Scientist: The starting design is an antibody Fv against a MarR family winged helix-turn-helix transcriptional regulator from Rhizobium.

Target: MTELNSPAKHRPDMHQHLLQLMGQWQDAIQAFDEAVANKLGLITAEHRCLKALMDGAKTAGQLAVASGLTPAAATSMIDRLEKRGFLERQRDGTDRRKVLVAMTKPASDTLARFYKPLSTERTAMLARFSPADLSVIEKFVEGALALQQAHVERTENEPLSS

Starting Fv: VH: QVQLVQSGAEVKKPGSSVKVSCKASGGSDDVLHISWVRQAPGQGLEWMGRINPKFGTPNYAQKFQGRVTITADESTSTAYMELSSLRSEDTAVYYCASLGSWRSSPTEGFAIWGQGTMVTVSS VL: DIQMTQSPSSLSASVGDRVTITCRASQGIDDNLAWYQQKPGKAPKLLIYDASTLQTGVPSRFSGSGSGTDFTFTISSLQPEDIATYYCQQNYSTRVTFGGGTKVEIK

The two are predicted to dock like this:
Amino acid sequence: MTELNSPAKHRPDMHQHLLQLMGQWQDAIQAFDEAVANKLGLITAEHRCLKALMDGAKTAGQLAVASGLTPAAATSMIDRLEKRGFLERQRDGTDRRKVLVAMTKPASDTLARFYKPLSTERTAMLARFSPADLSVIEKFVEGALALQQAHVERTENEPLSS
Amino acid sequence: QVQLVQSGAEVKKPGSSVKVSCKASGGSDDVLHISWVRQAPGQGLEWMGRINPKFGTPNYAQKFQGRVTITADESTSTAYMELSSLRSEDTAVYYCASLGSWRSSPTEGFAIWGQGTMVTVSS
Amino acid sequence: DIQMTQSPSSLSASVGDRVTITCRASQGIDDNLAWYQQKPGKAPKLLIYDASTLQTGVPSRFSGSGSGTDFTFTISSLQPEDIATYYCQQNYSTRVTFGGGTKVEIK
């Protein structure tokens, strides 16, 4: 019987605890987003579209990526949300090279009622960490983000029934 | 026309903090998306961070993470940048700049700039 | 963070010359690049956004091109009032970065 050398031999409890916490955190984020979507009568793709617009106006192509939709499906979704009063199309100054999509003011006011308190409290929570701690947290979040994105791409490219 | 008016010049000792204000005025009732950019004497432009006051979400440059706090007060149309643990290399002109309203694309560039606030850190 | 490498760091040219400044991003940023002019003691002035779109009121002798990682800023015929430092800036990422600047002088 050969024991594999593992520098983490006395760390399995820590790794398992962190993985459990990460899963719980993901579930809590999703539960809040679903609660907001349900309040607004939105399906998942529509809600992801509105969340992406919290950072400012975007093109239809950017919203397709954010919503996980094809370009055609995203255009249809944007049209429906525009008719429901959630979105509007904007011209890019006097130059028509880009058509931007933004939330309407009523939609943004409603989203802000749900999301701004969370953002404020999250910012306050981060302010309690030292610069050194924040640097470690940043490395972790960047690594976790890259890992997750790579597995999304792998899954999209892998045939289900082959 | 929207104008960004910043608070006046400051002289600070090392280890202290400075808080610079940036007030939007001139006929827009939309909430502005504000960035902070600094420039040390003879040096280039350095983005510090931004805030979307509508959703209260600040973003910070990696270099300033943990030392900078950017806030906004929608009721007064004023954004604030606080830099702590000041060092002599923090001597710079600090600008606020706007993408326009919170609805502007982040890709549009900074069309509106404050006049700049000189912060001098010396013992 | 996305690093922006701007070159040259300085140049001298005669009135009427074509001036070209380049900016390279450390990763693809599509067309999410802006160009600024800054004169001494003044705030920067936006000239170009979306790599090639001229800001309102900017003279047509200024132009920009490129996409992905390589971008070019051109002054077709340098004028005396164009003495300034020019900066590129990516706004693809939530963490904005500027190039190091190019100081343009008249011979």

How does it sit?

Colleague: Mostly on VH, with residues numbered sequentially along each chain. CDR-H2 lies along a target helix: VH Phe55 nestles among the target's Met54, Leu111 and Ala112, while VH Lys54 pairs with Asp109. CDR-H3 reaches the target's strands and the loop at Ala57. VL adds polar contacts, including salt bridges to target Lys98. Structures and outcomes here are computed rather than measured, and each effect reflects how a model judges the interface.

Scientist: Should VH R103S be considered a gain-of-binding variant?

Colleague: No, it is predicted to lose binding badly. In CDR-H3, Arg103 forms a salt bridge with the target's Glu88, rests against Ala102 and hydrogen-bonds to the backbones of Ala57 and Met103. With serine, the model cannot place the antibody reliably, plausibly because the arginine's reach and charge are gone. We keep the starting design as the parent, the best so far.

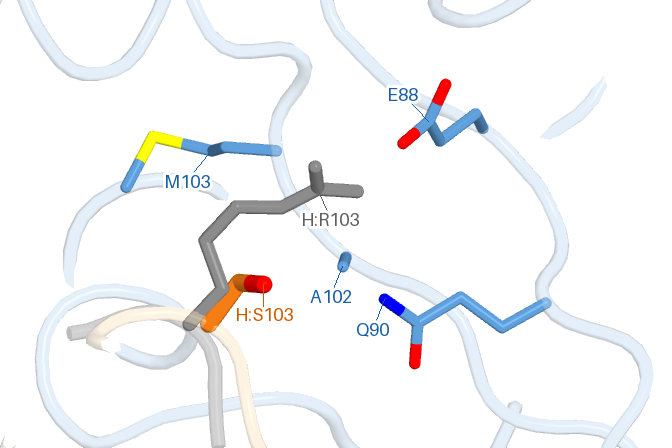
VH R103S near target Glu88, Gln90, Ala102 and Met103, with the old side chain gray, the new one orange and target residues blue. The close-ups each come from a single predicted structure, whose polar contacts are dashed; the text counts only contacts that most of the models share.

Scientist: If we make VH P53I/R103S, do we lose affinity?

Colleague: No, predicted affinity is about the same. Ser103 hydrogen-bonds to target Gln90, while Ile53 in CDR-H2 only grazes Lys116, giving up the proline's backbone hydrogen bond. VH Asp29 and His33 gain contacts with target Lys105 and Asp55. P53I seems to offset the arginine's loss, perhaps by resettling the loops, but the parent stays.

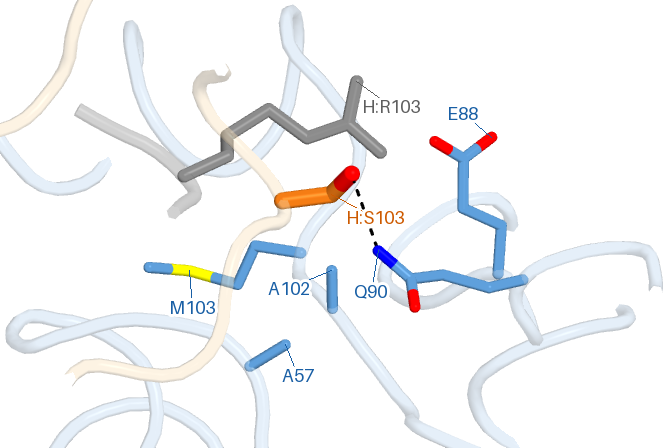
VH R103S near target Ala57, Glu88, Gln90, Ala102 and Met103.

Scientist: Estimate whether VH F110L improves, impairs or maintains binding.

Colleague: It likely maintains it. Neither residue at this CDR-H3 position touches the target consistently. A few contacts loosen elsewhere, but the smaller hydrophobic side chain appears tolerated. It isn't carried forward.

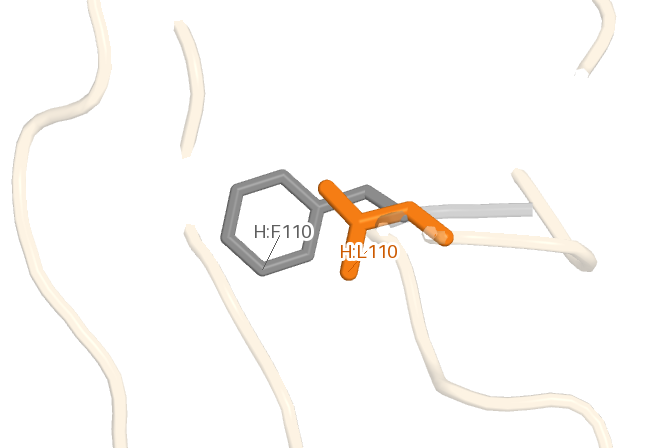
VH F110L, with no target residue close enough to draw.

Scientist: Does VH K54V/F110L outperform the parent?

Colleague: No, it is predicted to do far worse, with no dependable placement on the target. Since F110L alone is neutral, suspicion falls on K54V. Lys54 lies against the target's Ser108 and Asp109 and pairs with the latter's charge. A short, uncharged valine cannot form that salt bridge, which apparently outweighs any relief from repulsion by target Lys105. We drop the pair.

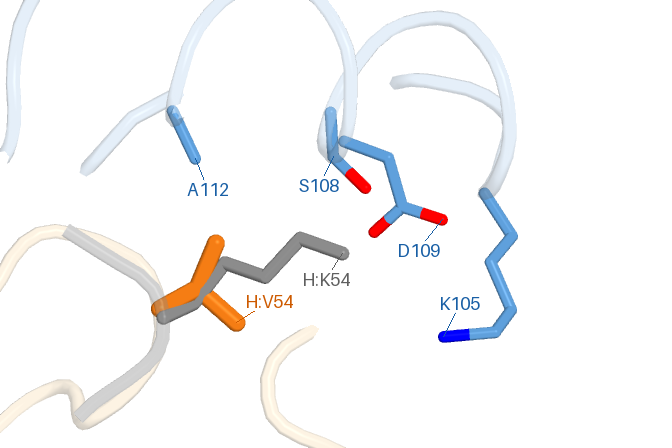
VH K54V near target Lys105, Ser108, Asp109 and Ala112.

Scientist: Rate VH S105A/VL T94E: helps, hurts or neutral?

Colleague: Neutral, by prediction. Ser105 in CDR-H3 touches target Ala57 and Leu100, and alanine keeps the Leu100 contact, suggesting that the hydroxyl is dispensable. VL position 94, in CDR-L3, has no lasting contact either way. Neither substitution is kept.

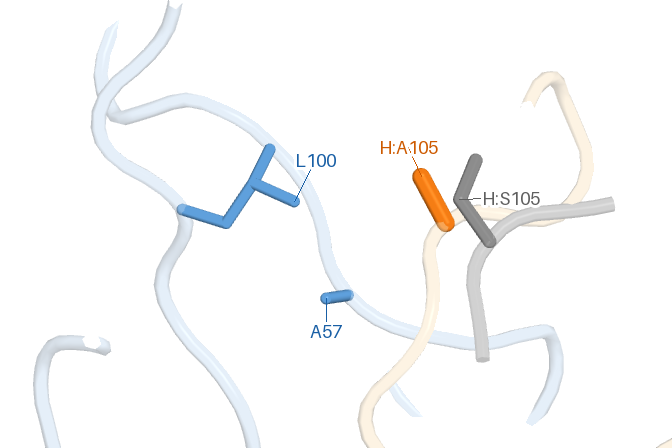
VH S105A near target Ala57 and Leu100.

Scientist: Would VH R50S count as a gain-of-binding variant?

Colleague: No, predicted binding is essentially unchanged. Neither arginine nor serine holds a steady contact from this CDR-H2 position. VH Leu32 settles against target Asp55 and Gly56 while backbone hydrogen bonds to Ser119 and Ala57 disappear, perhaps an even trade. Arg50 stays.

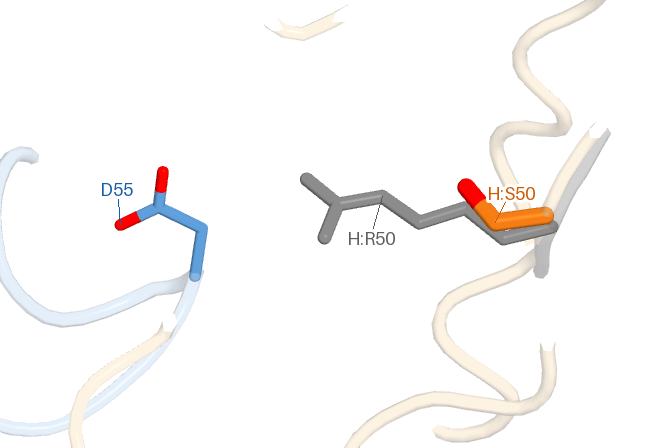
VH R50S near target Asp55.

Scientist: Does VH L99N/W102F cost us affinity?

Colleague: No, we are predicted to gain it. Both lie in CDR-H3. Trp102 rests on the target's Met103 and Ser108. Phe102 keeps those, adds Thr104 and Lys105, and makes a backbone hydrogen bond to Ala57 as VH Arg103 loses its own. The smaller ring may seat better. Position 99 stays clear of the target but could shape the loop, so neither substitution gets sole credit. This becomes the parent.

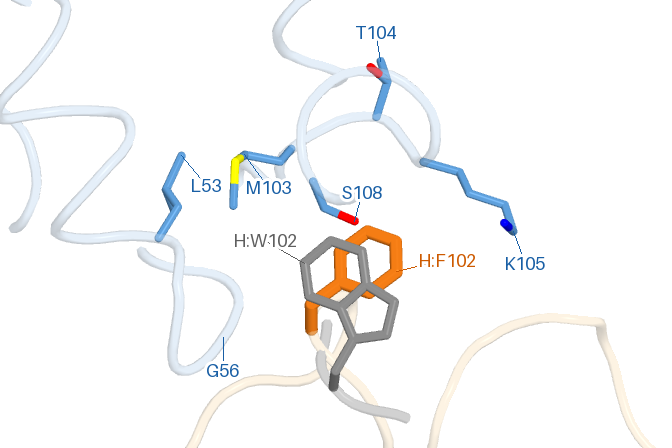
VH W102F near target Leu53, Gly56, Met103, Thr104, Lys105 and Ser108.

Scientist: Would VH F102L/S104D improve, impair or maintain binding?

Colleague: It likely impairs it severely, and the modelled complex becomes too uncertain to read. In the parent, Phe102 covers target Met103 through Lys105, and both it and Ser104 bond to Ala57 backbone to backbone. Leucine gives up the flat ring, and aspartate brings a charge beside that close pairing. Either could be responsible, and both are discarded.

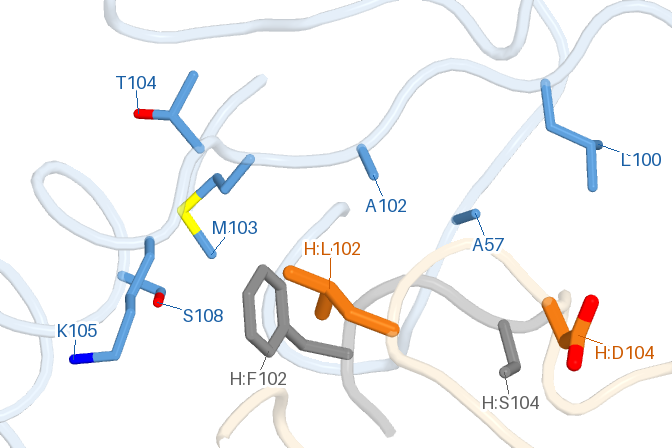
VH F102L/S104D near target Ala57, Leu100, Ala102, Met103, Thr104, Lys105 and Ser108.

Scientist: Does VH S105I beat the parent?

Colleague: No, it falls far short in the prediction. Here Ser105 only brushes target Ala57 and Leu100, and isoleucine instead just reaches Gln90. VH Arg103 shifts against target Met103 through Lys105, and VH Phe102 loses its bond to Ala57. Since alanine is tolerated in the earlier pair, I infer that branched bulk displaces the loop. Serine stays.

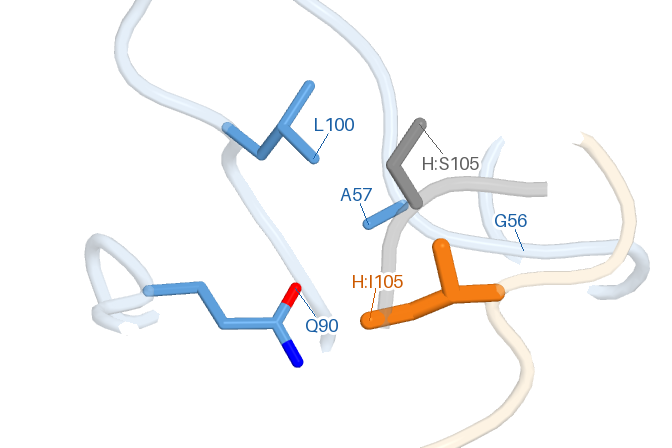
VH S105I near target Gly56, Ala57, Gln90 and Leu100.

Scientist: How do you rate VH G56D?

Colleague: It is predicted to help. Gly56 in CDR-H2 hardly meets the target's Lys116 and Ser119. Aspartate lies against Lys116 and hydrogen-bonds to Thr120, with a backbone bond to Ser119. A short acidic side chain probably suits this polar stretch of helix beside a positive charge. It joins the parent.

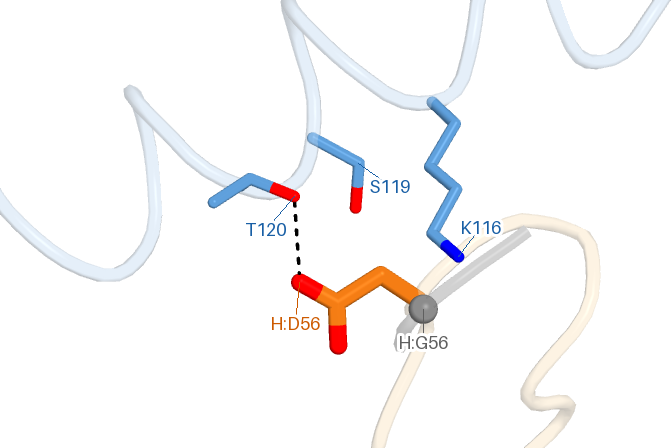
VH G56D near target Lys116, Ser119 and Thr120.

Scientist: On this parent, is VH R103S a gain-of-binding variant?

Colleague: No, it is predicted to lose binding, though less drastically than in the first step. Serine keeps the backbone hydrogen bond to target Gln90 but forfeits the Glu88 salt bridge. VH Phe102 also lets go of Ala57, and VH Pro106 of Asp55. The arginine's value seems to depend on the rest of the design, and we retain it.

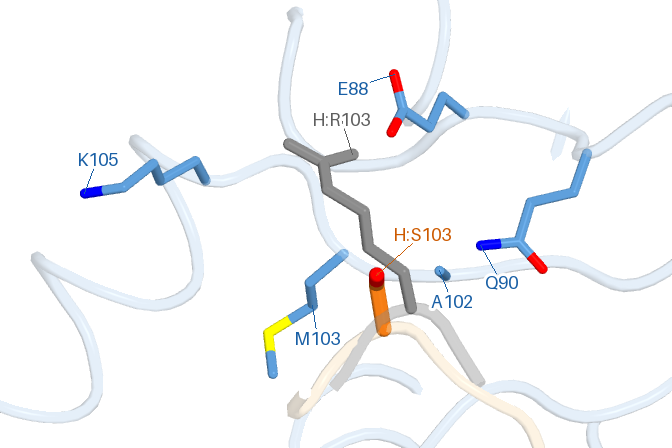
VH R103S near target Glu88, Gln90, Ala102, Met103 and Lys105.

Scientist: Do we lose affinity with VH P106D?

Colleague: Yes, predicted affinity falls. Pro106 in CDR-H3 sits against the target's Asp55 and Gly56. Aspartate scarcely reaches Asp55, and VH Phe102 loses its hold on Ala57, Thr104 and Lys105. Like charges may repel, and the loop may miss proline's rigidity. The parent is unchanged.

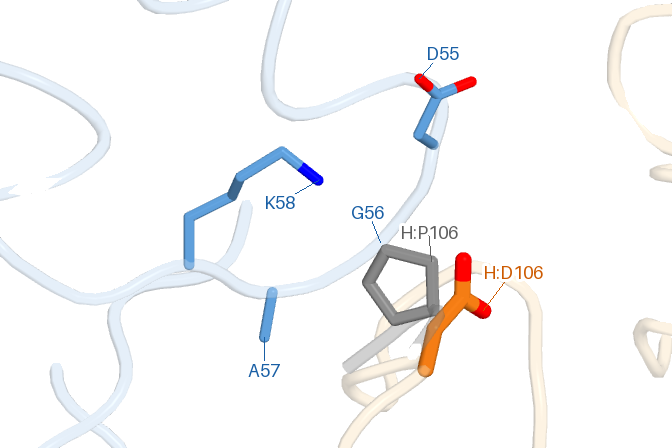
VH P106D near target Asp55, Gly56, Ala57 and Lys58.

Scientist: What is your estimate for VH F55K?

Colleague: It likely impairs binding greatly, leaving no trustworthy docked structure. Phe55 fills a hydrophobic patch formed by target Met54, Leu111, Ala112 and Tyr115, and its backbone bonds to Ser119. Lysine would replace the ring with a charge, presumably costly among those greasy side chains. Phenylalanine stays.

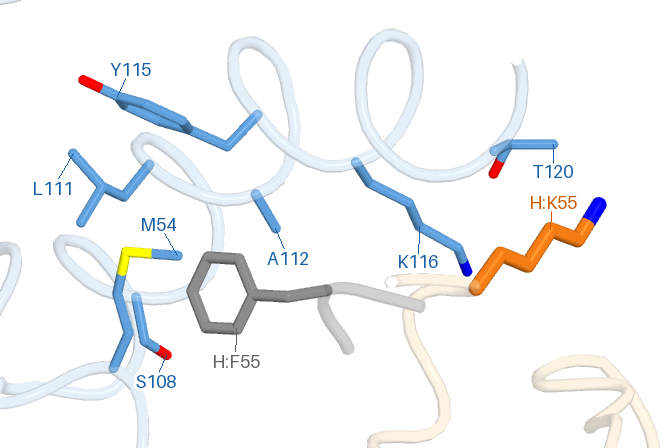
VH F55K, laid onto the parent's pose, near target Met54, Ser108, Leu111, Ala112, Tyr115, Lys116 and Thr120.

Scientist: Does VH P58T outperform the parent?

Colleague: Yes, it is predicted to. Pro58 in CDR-H2 only skims target Thr123, and threonine makes no regular contact, so the contacts don't explain the gain. A freer backbone is one guess. The substitution is kept.

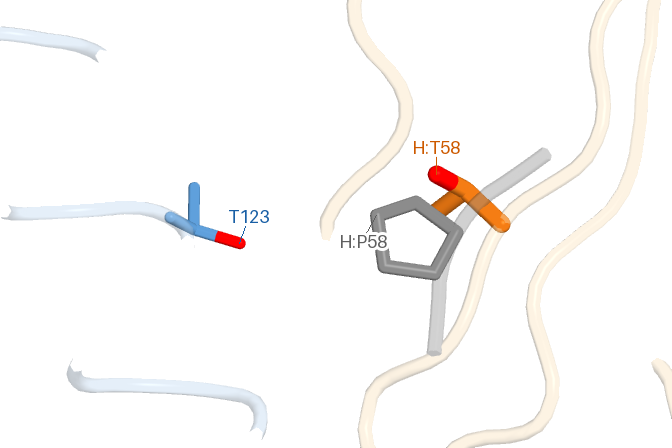
VH P58T near target Thr123.

Scientist: Which design is best overall?

Colleague: The one carrying VH G56D/P58T/L99N/W102F, with VL unchanged. Its modelled interface is confident and its predicted binding far better than the start's.

Final Fv: VH: QVQLVQSGAEVKKPGSSVKVSCKASGGSDDVLHISWVRQAPGQGLEWMGRINPKFDTTNYAQKFQGRVTITADESTSTAYMELSSLRSEDTAVYYCASNGSFRSSPTEGFAIWGQGTMVTVSS VL: DIQMTQSPSSLSASVGDRVTITCRASQGIDDNLAWYQQKPGKAPKLLIYDASTLQTGVPSRFSGSGSGTDFTFTISSLQPEDIATYYCQQNYSTRVTFGGGTKVEIK

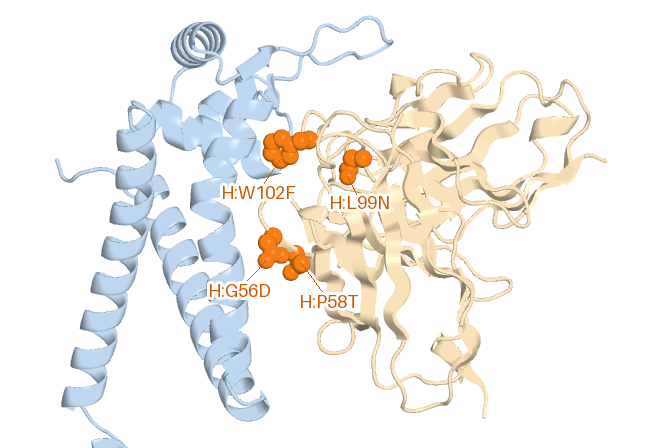
The final complex, with the target pale blue, the binder pale orange and side chains that differ from the start as orange spheres.

Scientist: So what does this target want from a binder?

Colleague: The predictions favor two VH loops working together. In CDR-H2, they favor phenylalanine at 55 for the hydrophobic patch, lysine at 54 for target Asp109, and aspartate at 56 for Lys116 and Thr120. Threonine beats proline at 58, for unclear reasons.

In CDR-H3, they favor an aromatic ring at 102 against target Met103 and Ser108, best seen as phenylalanine alongside VH Asn99. Arginine at 103 is generally preferred for target Glu88, with a small residue at 105 and proline at 106, preserving the loop's backbone pairing with Ala57.

They argue against charge in the hydrophobic patch, valine at VH 54, branched bulk at VH 105, an acid at VH 106 facing target Asp55, and the combination VH F102L/S104D.